# Changing a minibinder against an AlpA family phage regulatory protein

The target was an AlpA family phage regulatory protein from Burkholderiales, possibly a single domain of it.

Target sequence: MQNEFLRWPRVRQLTGLSRSTVWRLEKNGQFPARRKLSANSVGWSLIELQAWMQSRNAAATQDSHEVVQ

Starting minibinder: MSLSEEELLEEFLEFLREIRELFDEMAESGNYKISREAIKLALSMAKRTRNAEAVMQILDTVVESHDGQFDVLLLEIFEELEEVEEELRASS

A model of the two together, with the target as the first chain:
């Protein structure tokens, strides 16, 4: 499956988050993991980023996995 | 911190000029030794101003103009800057 990988400027545009905020979220497992696109570049999957943004729109369940909403 | 508001502005403007120059040179040459200079400059600035977040924001603006080609280096610098933040918080 091919999906579009976004570089940081597009991720910033879509999420409104600062680079340091995204970096901290990634460290905590709270943001889609970046992928290495080449020796010196990384990107984020558009599909994963959209899913992440969708999860923020839904009412989050704190510590229960797969709880019916 | 003993620096005046005017002195801080001058420090950040000089940092912006210097770090942009280093990133431009890295983009042209591919010389990894220059990345060590960029890391040292960013850490020194964060320690002198006690403001790692401002340094991260300046780095963000510089690197965006390079189409993400320094994403890996930027992440390395952010990790080092976080260590500086932790040191500053522990020492205050």
């Amino acid at each position: 499956m091919q999906n579009e990988f976004l570089r940081w400027p597009r991720v910033r545009q879509l999420t409104g988050l600062s680079r340091s905020t995204v970096w901290r979220l990634e460290k905590n497992g709270q943001f889609p993991a970046r992928r290495k696109l080449s020796a010196n570049s990384v990107g984020w999957s558009l599909i994963e980023l959209q899913a992440w943004m969708q999860s923020r729109n839904a009412a989050a369940t704190q510590d229960s996995h797969e709880v019916v909403q | 911190m003993s620096l005046s508001e005017e002195e801080l502005l001058e420090e950040f403007l000089e940092f912006l000029r210097e770090i942009r120059e280093l990133f431009d040179e890295m983009a042209e040459s591919g010389n990894y030794k220059i990345s060590r200079e960029a890391i040292k400059l960013a850490l020194s600035m964060a320690k002198r101003t006690r403001n790692a977040e401002a340094v991260m924001q300046i780095l963000d603006t510089v690197v965006e103009s390079h189409d993400g080609q320094f994403d890996v280096l930027l992440l390395e610098i952010f990790e080092e800057l976080e260590e500086v933040e932790e040191e500053l918080r522990a020492s205050s």

All structures and binding effects here are model predictions, and experiments might show something different.

## Isoleucine for Phe70, glutamine for Phe78

The first mutant, with isoleucine in place of the binder's Phe70 and glutamine in place of its Phe78, was predicted to bind more weakly. Both changes removed aromatic rings from helix 4. Neither design had a reliable placement on the target, so contacts could not explain the difference.

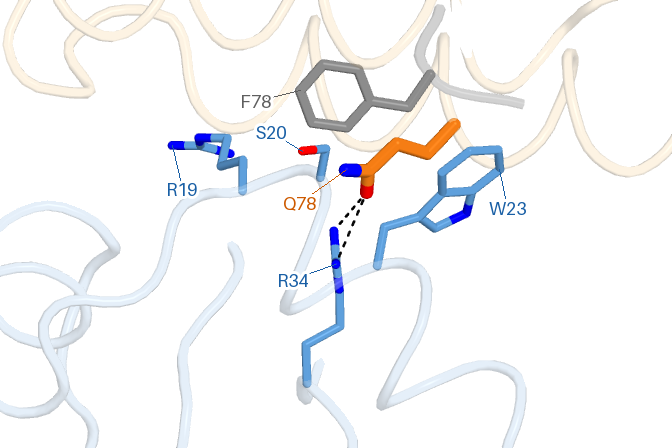
Glutamine in place of binder Phe78 near target Arg19, Ser20, Trp23 and Arg34, with the old side chain gray, the new one orange and target residues blue. The close-ups each come from a single predicted structure, whose polar contacts are dashed; a bond that most other predictions lack is treated as absent in the text.

## Glutamine for Asp60, tryptophan for Glu85

Glutamine in place of Asp60 (binder helix 3) and tryptophan in place of Glu85 (helix 4) were predicted to destabilize the complex. Two negative charges were lost, but the binding mode remained too uncertain to interpret.

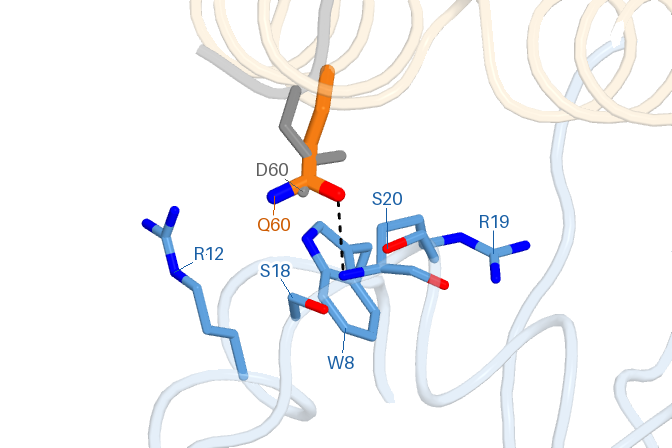
Glutamine in place of binder Asp60, with target Trp8, Arg12, Arg19 and Ser20.

## Leucine for Glu79, glutamine for Glu85

With leucine in place of Glu79 and glutamine in place of Glu85, the binder was predicted to bind more weakly. Helix 4 lost two acids, again with no dependable contacts to compare. The starting design remained the parent sequence.

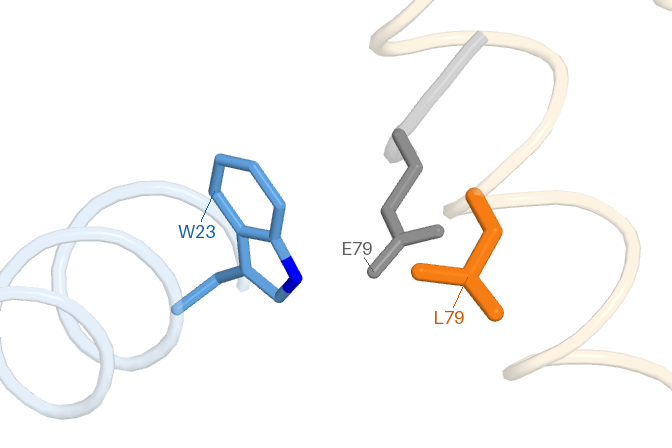
Leucine in place of binder Glu79, with target Trp23.

## Arginine for Tyr32, aspartate for Glu82

Arginine in place of Tyr32 and aspartate in place of Glu82 were predicted to stabilize the complex, and both were carried forward. A well-defined binding mode emerged. Binder Asp82, on helix 4, lay against target Trp23 and formed a salt bridge with target Lys27, while binder Arg32, on helix 2, made no lasting contact. The shorter acid may have suited that spot, though either change could have been responsible.

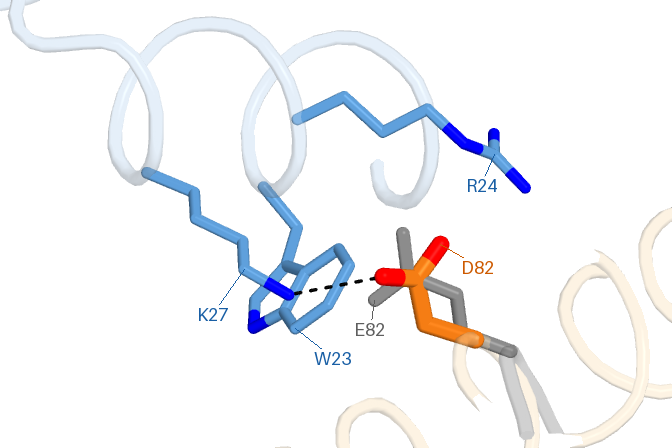
Aspartate in place of binder Glu82, with target Trp23, Arg24 and Lys27.

## Leucine for Asp71, glutamate for Phe78

A mutant with leucine in place of Asp71 and glutamate in place of Phe78 was predicted to bind far more weakly, and its placement became uncertain. Binder Asp71 had paired with target Arg19 and gripped the target's Asn40–Val42 loop through packing and backbone hydrogen bonds. Binder Phe78 had covered target Arg19, Ser20 and Trp23. Trading a charge for a hydrophobic group, and a ring for a charge, plausibly mismatched both sites.

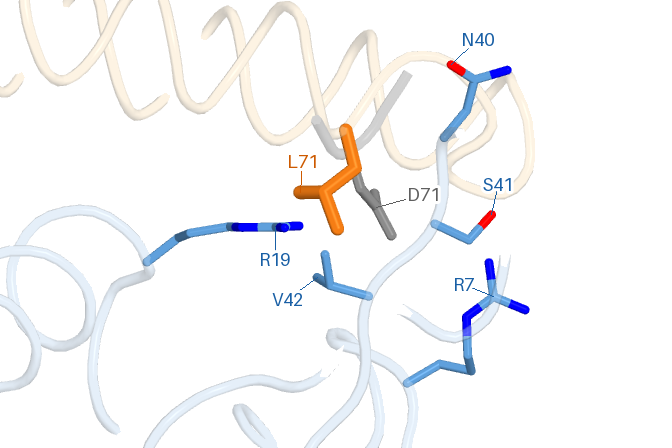
Leucine in place of binder Asp71, overlaid on the parent's pose, with target Arg7, Arg19 and Asn40–Val42.

## Methionine for Glu53, aspartate for Glu79

Methionine in place of Glu53 and aspartate in place of Glu79 were predicted to destabilize the complex severely, leaving no clear binding mode. From helix 3, binder Glu53 had hydrogen-bonded to target Ser20 and paired with target Arg24, roles that methionine is ill suited to. Binder Glu79 had rested on target Trp23, which a shorter acid might struggle to reach.

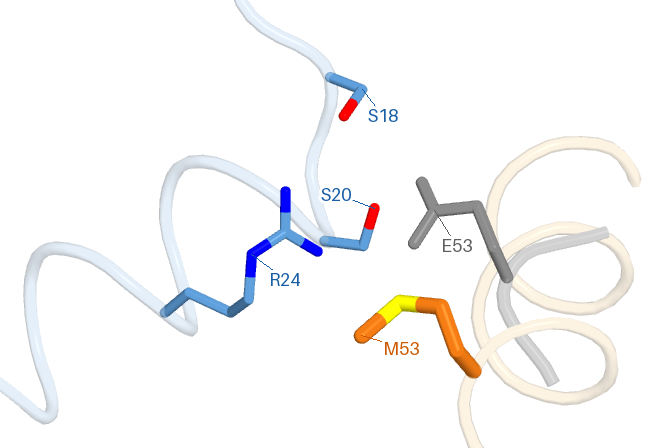
Methionine in place of binder Glu53, with target Ser18, Ser20 and Arg24.

## Tyrosine for Gln69, valine for Phe78

Given tyrosine in place of Gln69 and valine in place of Phe78, the binder was predicted to bind much more weakly and had no settled position. Its Gln69 had only grazed target Asn40. The likelier cause was the small valine, which offered little of the surface that the ring had spread over target Arg19, Ser20 and Trp23.

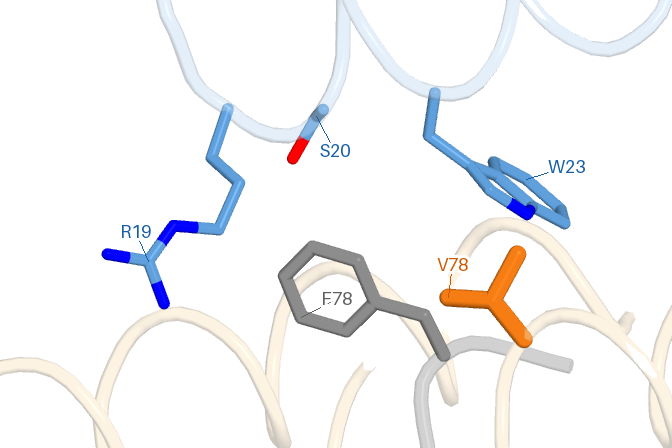
Valine in place of binder Phe78, with target Arg19, Ser20 and Trp23.

## Threonine for Val55, tyrosine for Phe78

Threonine in place of Val55 and tyrosine in place of Phe78 were predicted to destabilize the complex, and the binding mode became unclear. Binder Val55 had made no consistent target contact, and tyrosine preserved the ring at 78, so the contacts offered no obvious explanation.

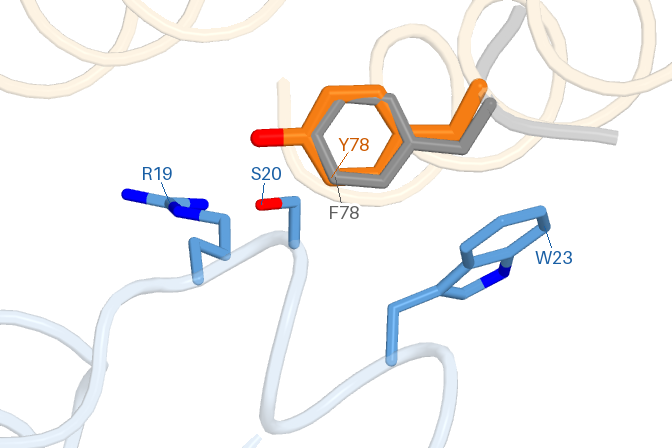
Tyrosine in place of binder Phe78, with target Arg19, Ser20 and Trp23.

## Tyrosines for Leu75 and Phe78

With tyrosine in place of both Leu75 and Phe78, the mutant was predicted to bind far more tightly and became the parent sequence. Binder Leu75 had touched target Arg34 and Val42, and the larger tyrosine also reached target Arg19, Trp23 and Trp44. Binder Tyr78 kept the phenylalanine's partners, and binder Val72 gained contact with target Lys36.

Aromatic rings pack well against arginine and tryptophan, which may explain the gain. Since Tyr78 also appeared in the previous mutant, its effect seemed to depend on the accompanying change.

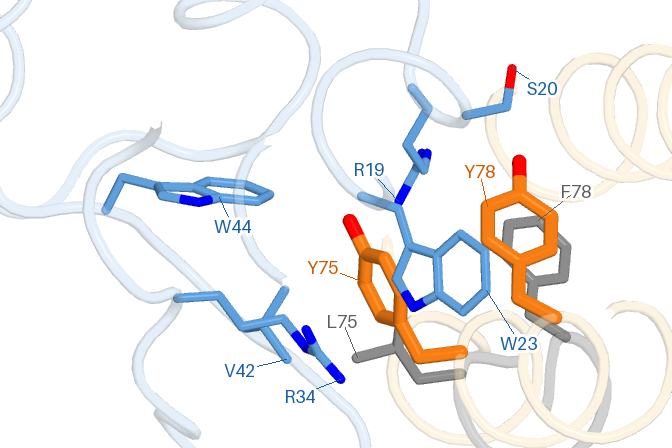
Tyrosines in place of binder Leu75 and Phe78, with target Arg19, Ser20, Trp23, Arg34, Val42 and Trp44.

## Tryptophan for Asp60, leucine for Glu79

Tryptophan in place of Asp60 and leucine in place of Glu79 were predicted to destabilize the complex greatly, with no reliable placement remaining. Binder Asp60 had formed a salt bridge with target Arg19, while binder Glu79 had paired with target Lys27 and leaned on target Trp23. Neither replacement could form a salt bridge, and tryptophan may also have been too bulky.

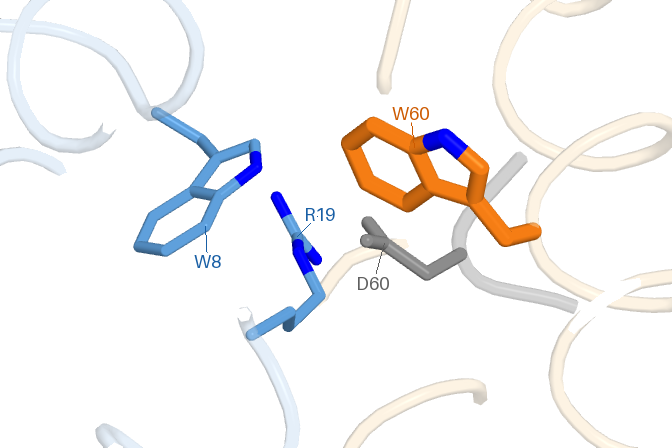
Tryptophan in place of binder Asp60, with target Trp8 and Arg19.

## Alanine for Asp71, methionine for Asp82

The mutant carrying alanine in place of Asp71 and methionine in place of Asp82 was predicted to bind much more weakly, without a defined binding mode. In the parent sequence, Asp71 had bridged target Arg7 and Arg19 while holding the target's Asn40–Val42 loop, and Asp82 had contacted target Trp23. Losing the carboxylate at 71, with its many partners, probably contributed.

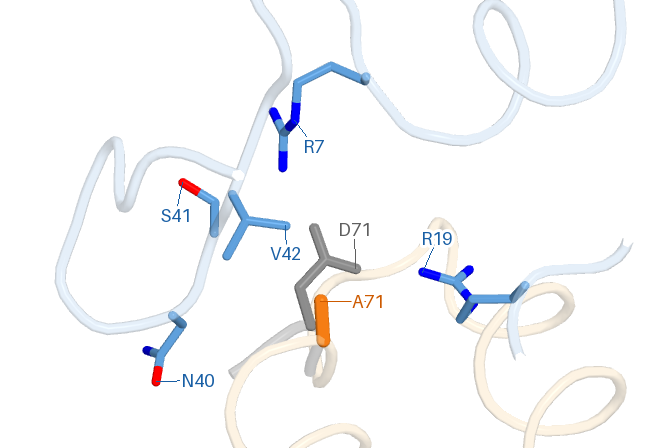
Alanine in place of binder Asp71, with target Arg7, Arg19 and Asn40–Val42.

## Valine for Ala52, alanine for Asp60

Valine in place of Ala52 and alanine in place of Asp60, both on helix 3, were predicted to stabilize the complex and entered the parent sequence. Binder Val52 brushed target Arg24, where alanine had made no lasting contact. Binder Ala60 still lay against target Arg19 but gave up the salt bridge, so that charge appeared dispensable.

Binder Tyr75 now hydrogen-bonded to target Arg19 instead of packing against it and lost contact with target Trp44, while binder Val72 left target Lys36. A smaller residue at 60 may have let the arginine settle differently, though the two changes were not tested separately.

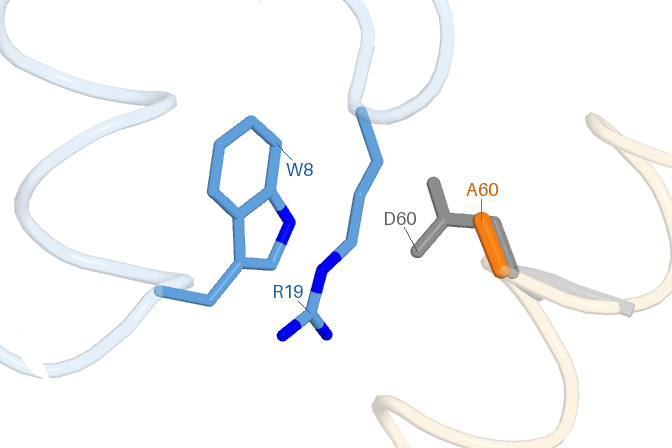
Alanine in place of binder Asp60, with target Trp8 and Arg19.

## Lysine for Gln69, valine for Tyr75

Lysine in place of Gln69 and valine in place of Tyr75 were predicted to leave binding about the same, and were not kept. Binder Lys69 skimmed target Asn40 and Ser41 as glutamine had. Binder Val75 retained only target Arg34, losing the hydrogen bond to target Arg19 and the packing on target Trp23 and Val42.

Binder Asp71 and Leu74 also lost their links to target Arg19, as did binder Glu79 to target Trp23. These losses did not explain the unchanged outcome, which cautioned against treating Tyr75 as essential.

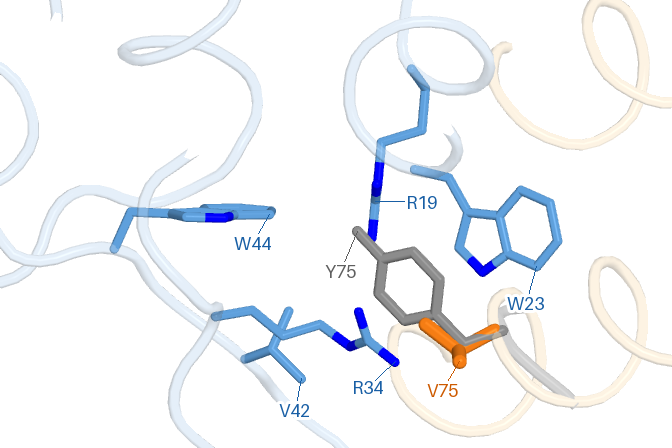
Valine in place of binder Tyr75, with target Arg19, Trp23, Arg34, Val42 and Trp44.

## Leucine for Arg32, proline for Glu64

With leucine in place of Arg32 and proline in place of Glu64, the binder was predicted to bind far more weakly. Its Arg32 had merely brushed target Asn40, but its Glu64 had rested on target Trp8 and Pro9 and paired with target Arg12. Neither replacement held a contact, and proline may also have distorted helix 3.

Binder Tyr75 regained target Trp44, but binder Gly68 lost a backbone hydrogen bond to target Ser41, and binder Glu79 lost its salt bridge with target Lys27.

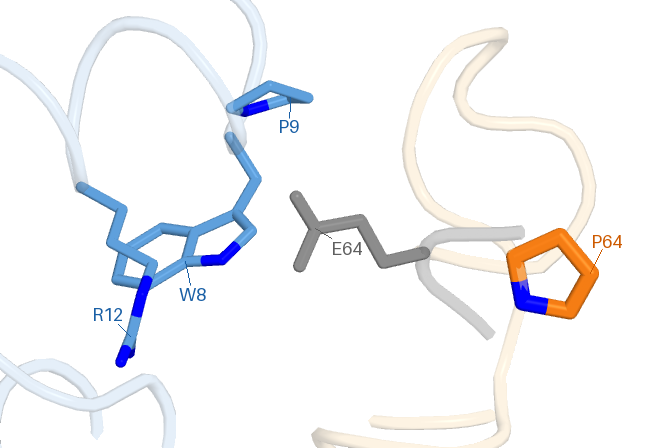
Proline in place of binder Glu64, with target Trp8, Pro9 and Arg12.

## Arginine for Tyr78, glutamate for Asp82

Arginine in place of Tyr78 and glutamate in place of Asp82 were predicted to destabilize the complex sharply, and the binder's position became uncertain. Its Tyr78 had covered target Arg19, Ser20 and Trp23, where a positive charge risked repulsion. Its Asp82 had touched target Trp23 and bridged target Arg24 and Lys27, a geometry the longer glutamate may not have matched.

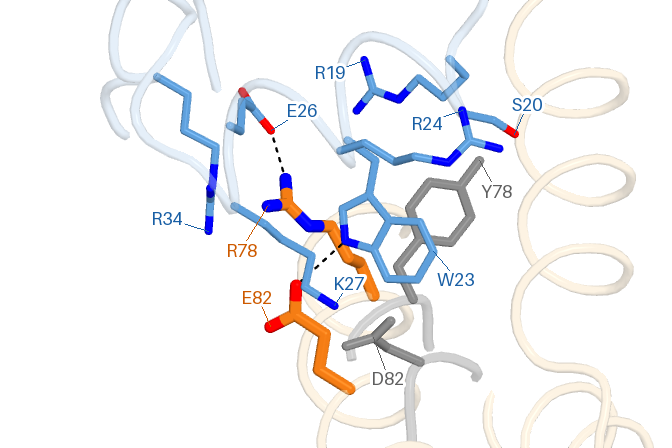
Arginine and glutamate in place of binder Tyr78 and Asp82, with target Arg19, Ser20, Trp23, Arg24 and Lys27.

## Asparagine for Asp71, leucine for Glu79

A mutant with asparagine in place of Asp71 and leucine in place of Glu79 was predicted to bind much more weakly and lacked a clear placement. Asparagine resembles aspartate in shape but could not reproduce its salt bridge with target Arg19. Leucine likewise could not pair with target Lys27, so lost charge at either site was a plausible cause.

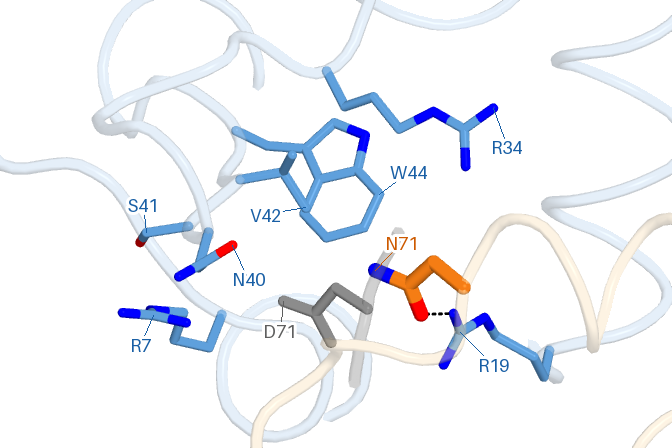
Asparagine in place of binder Asp71, with target Arg7, Arg19 and Asn40–Val42.

## Leucine for Glu64, arginine for Tyr78

Leucine in place of Glu64 and arginine in place of Tyr78 were predicted to destabilize the complex greatly, leaving the binding mode unresolved. Leucine could not replace the salt bridge to target Arg12, and arginine put a positive charge where a ring had lain against target Arg19 and Trp23. Either could have accounted for the decline.

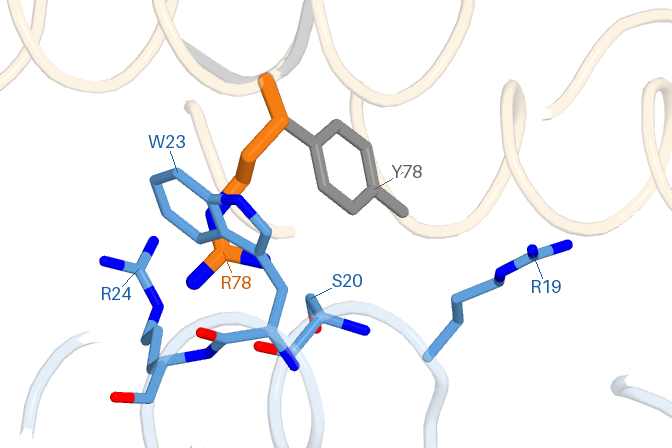
Arginine in place of binder Tyr78, overlaid on the parent's pose, with target Arg19, Ser20, Trp23 and Arg24.

## What this target wants from a binder

The best design carried Arg32, Val52, Ala60, Tyr75, Tyr78 and Asp82. It was predicted to bind far more tightly than the starting design, with a confidently modelled interface.

Final sequence: MSLSEEELLEEFLEFLREIRELFDEMAESGNRKISREAIKLALSMAKRTRNVEAVMQILATVVESHDGQFDVLLYEIYEELDEVEEELRASS

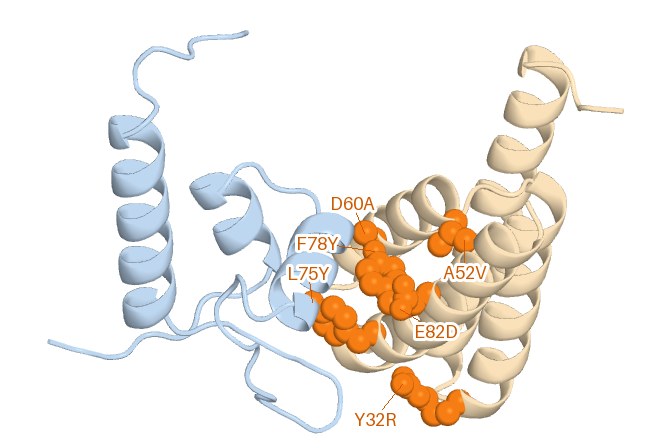
The final complex, with the target pale blue, the binder pale orange and side chains that differ from the start as orange spheres.

The predictions favored acids facing the target's positive charges, mostly from binder helices 3 and 4. Binder Asp71 paired with target Arg19 and, together with binder Gly68 and Val72, held the target's Asn40–Val42 loop through hydrogen bonds. Binder Glu64 met target Arg12, binder Glu53, Asp82 and Glu85 met target Arg24, and binder Glu79 and Asp82 met target Lys27.

Amid these charges, the predictions favored an aromatic ring at binder position 78, lying over target Arg19, Ser20 and Trp23, with binder Met56 and Leu74 packing on the same patch. Tyrosine fitted at binder position 75, although valine was tolerated alongside Lys69, and a small alanine sufficed at 60.

The predictions argued against removing the binder's acids at 53, 64, 71 or 79, lengthening Asp82, adding bulk at 60, or putting a small or charged side chain at 78. Because every mutant carried two changes, the evidence was strongest where a pattern recurred, as at positions 71, 78 and 79.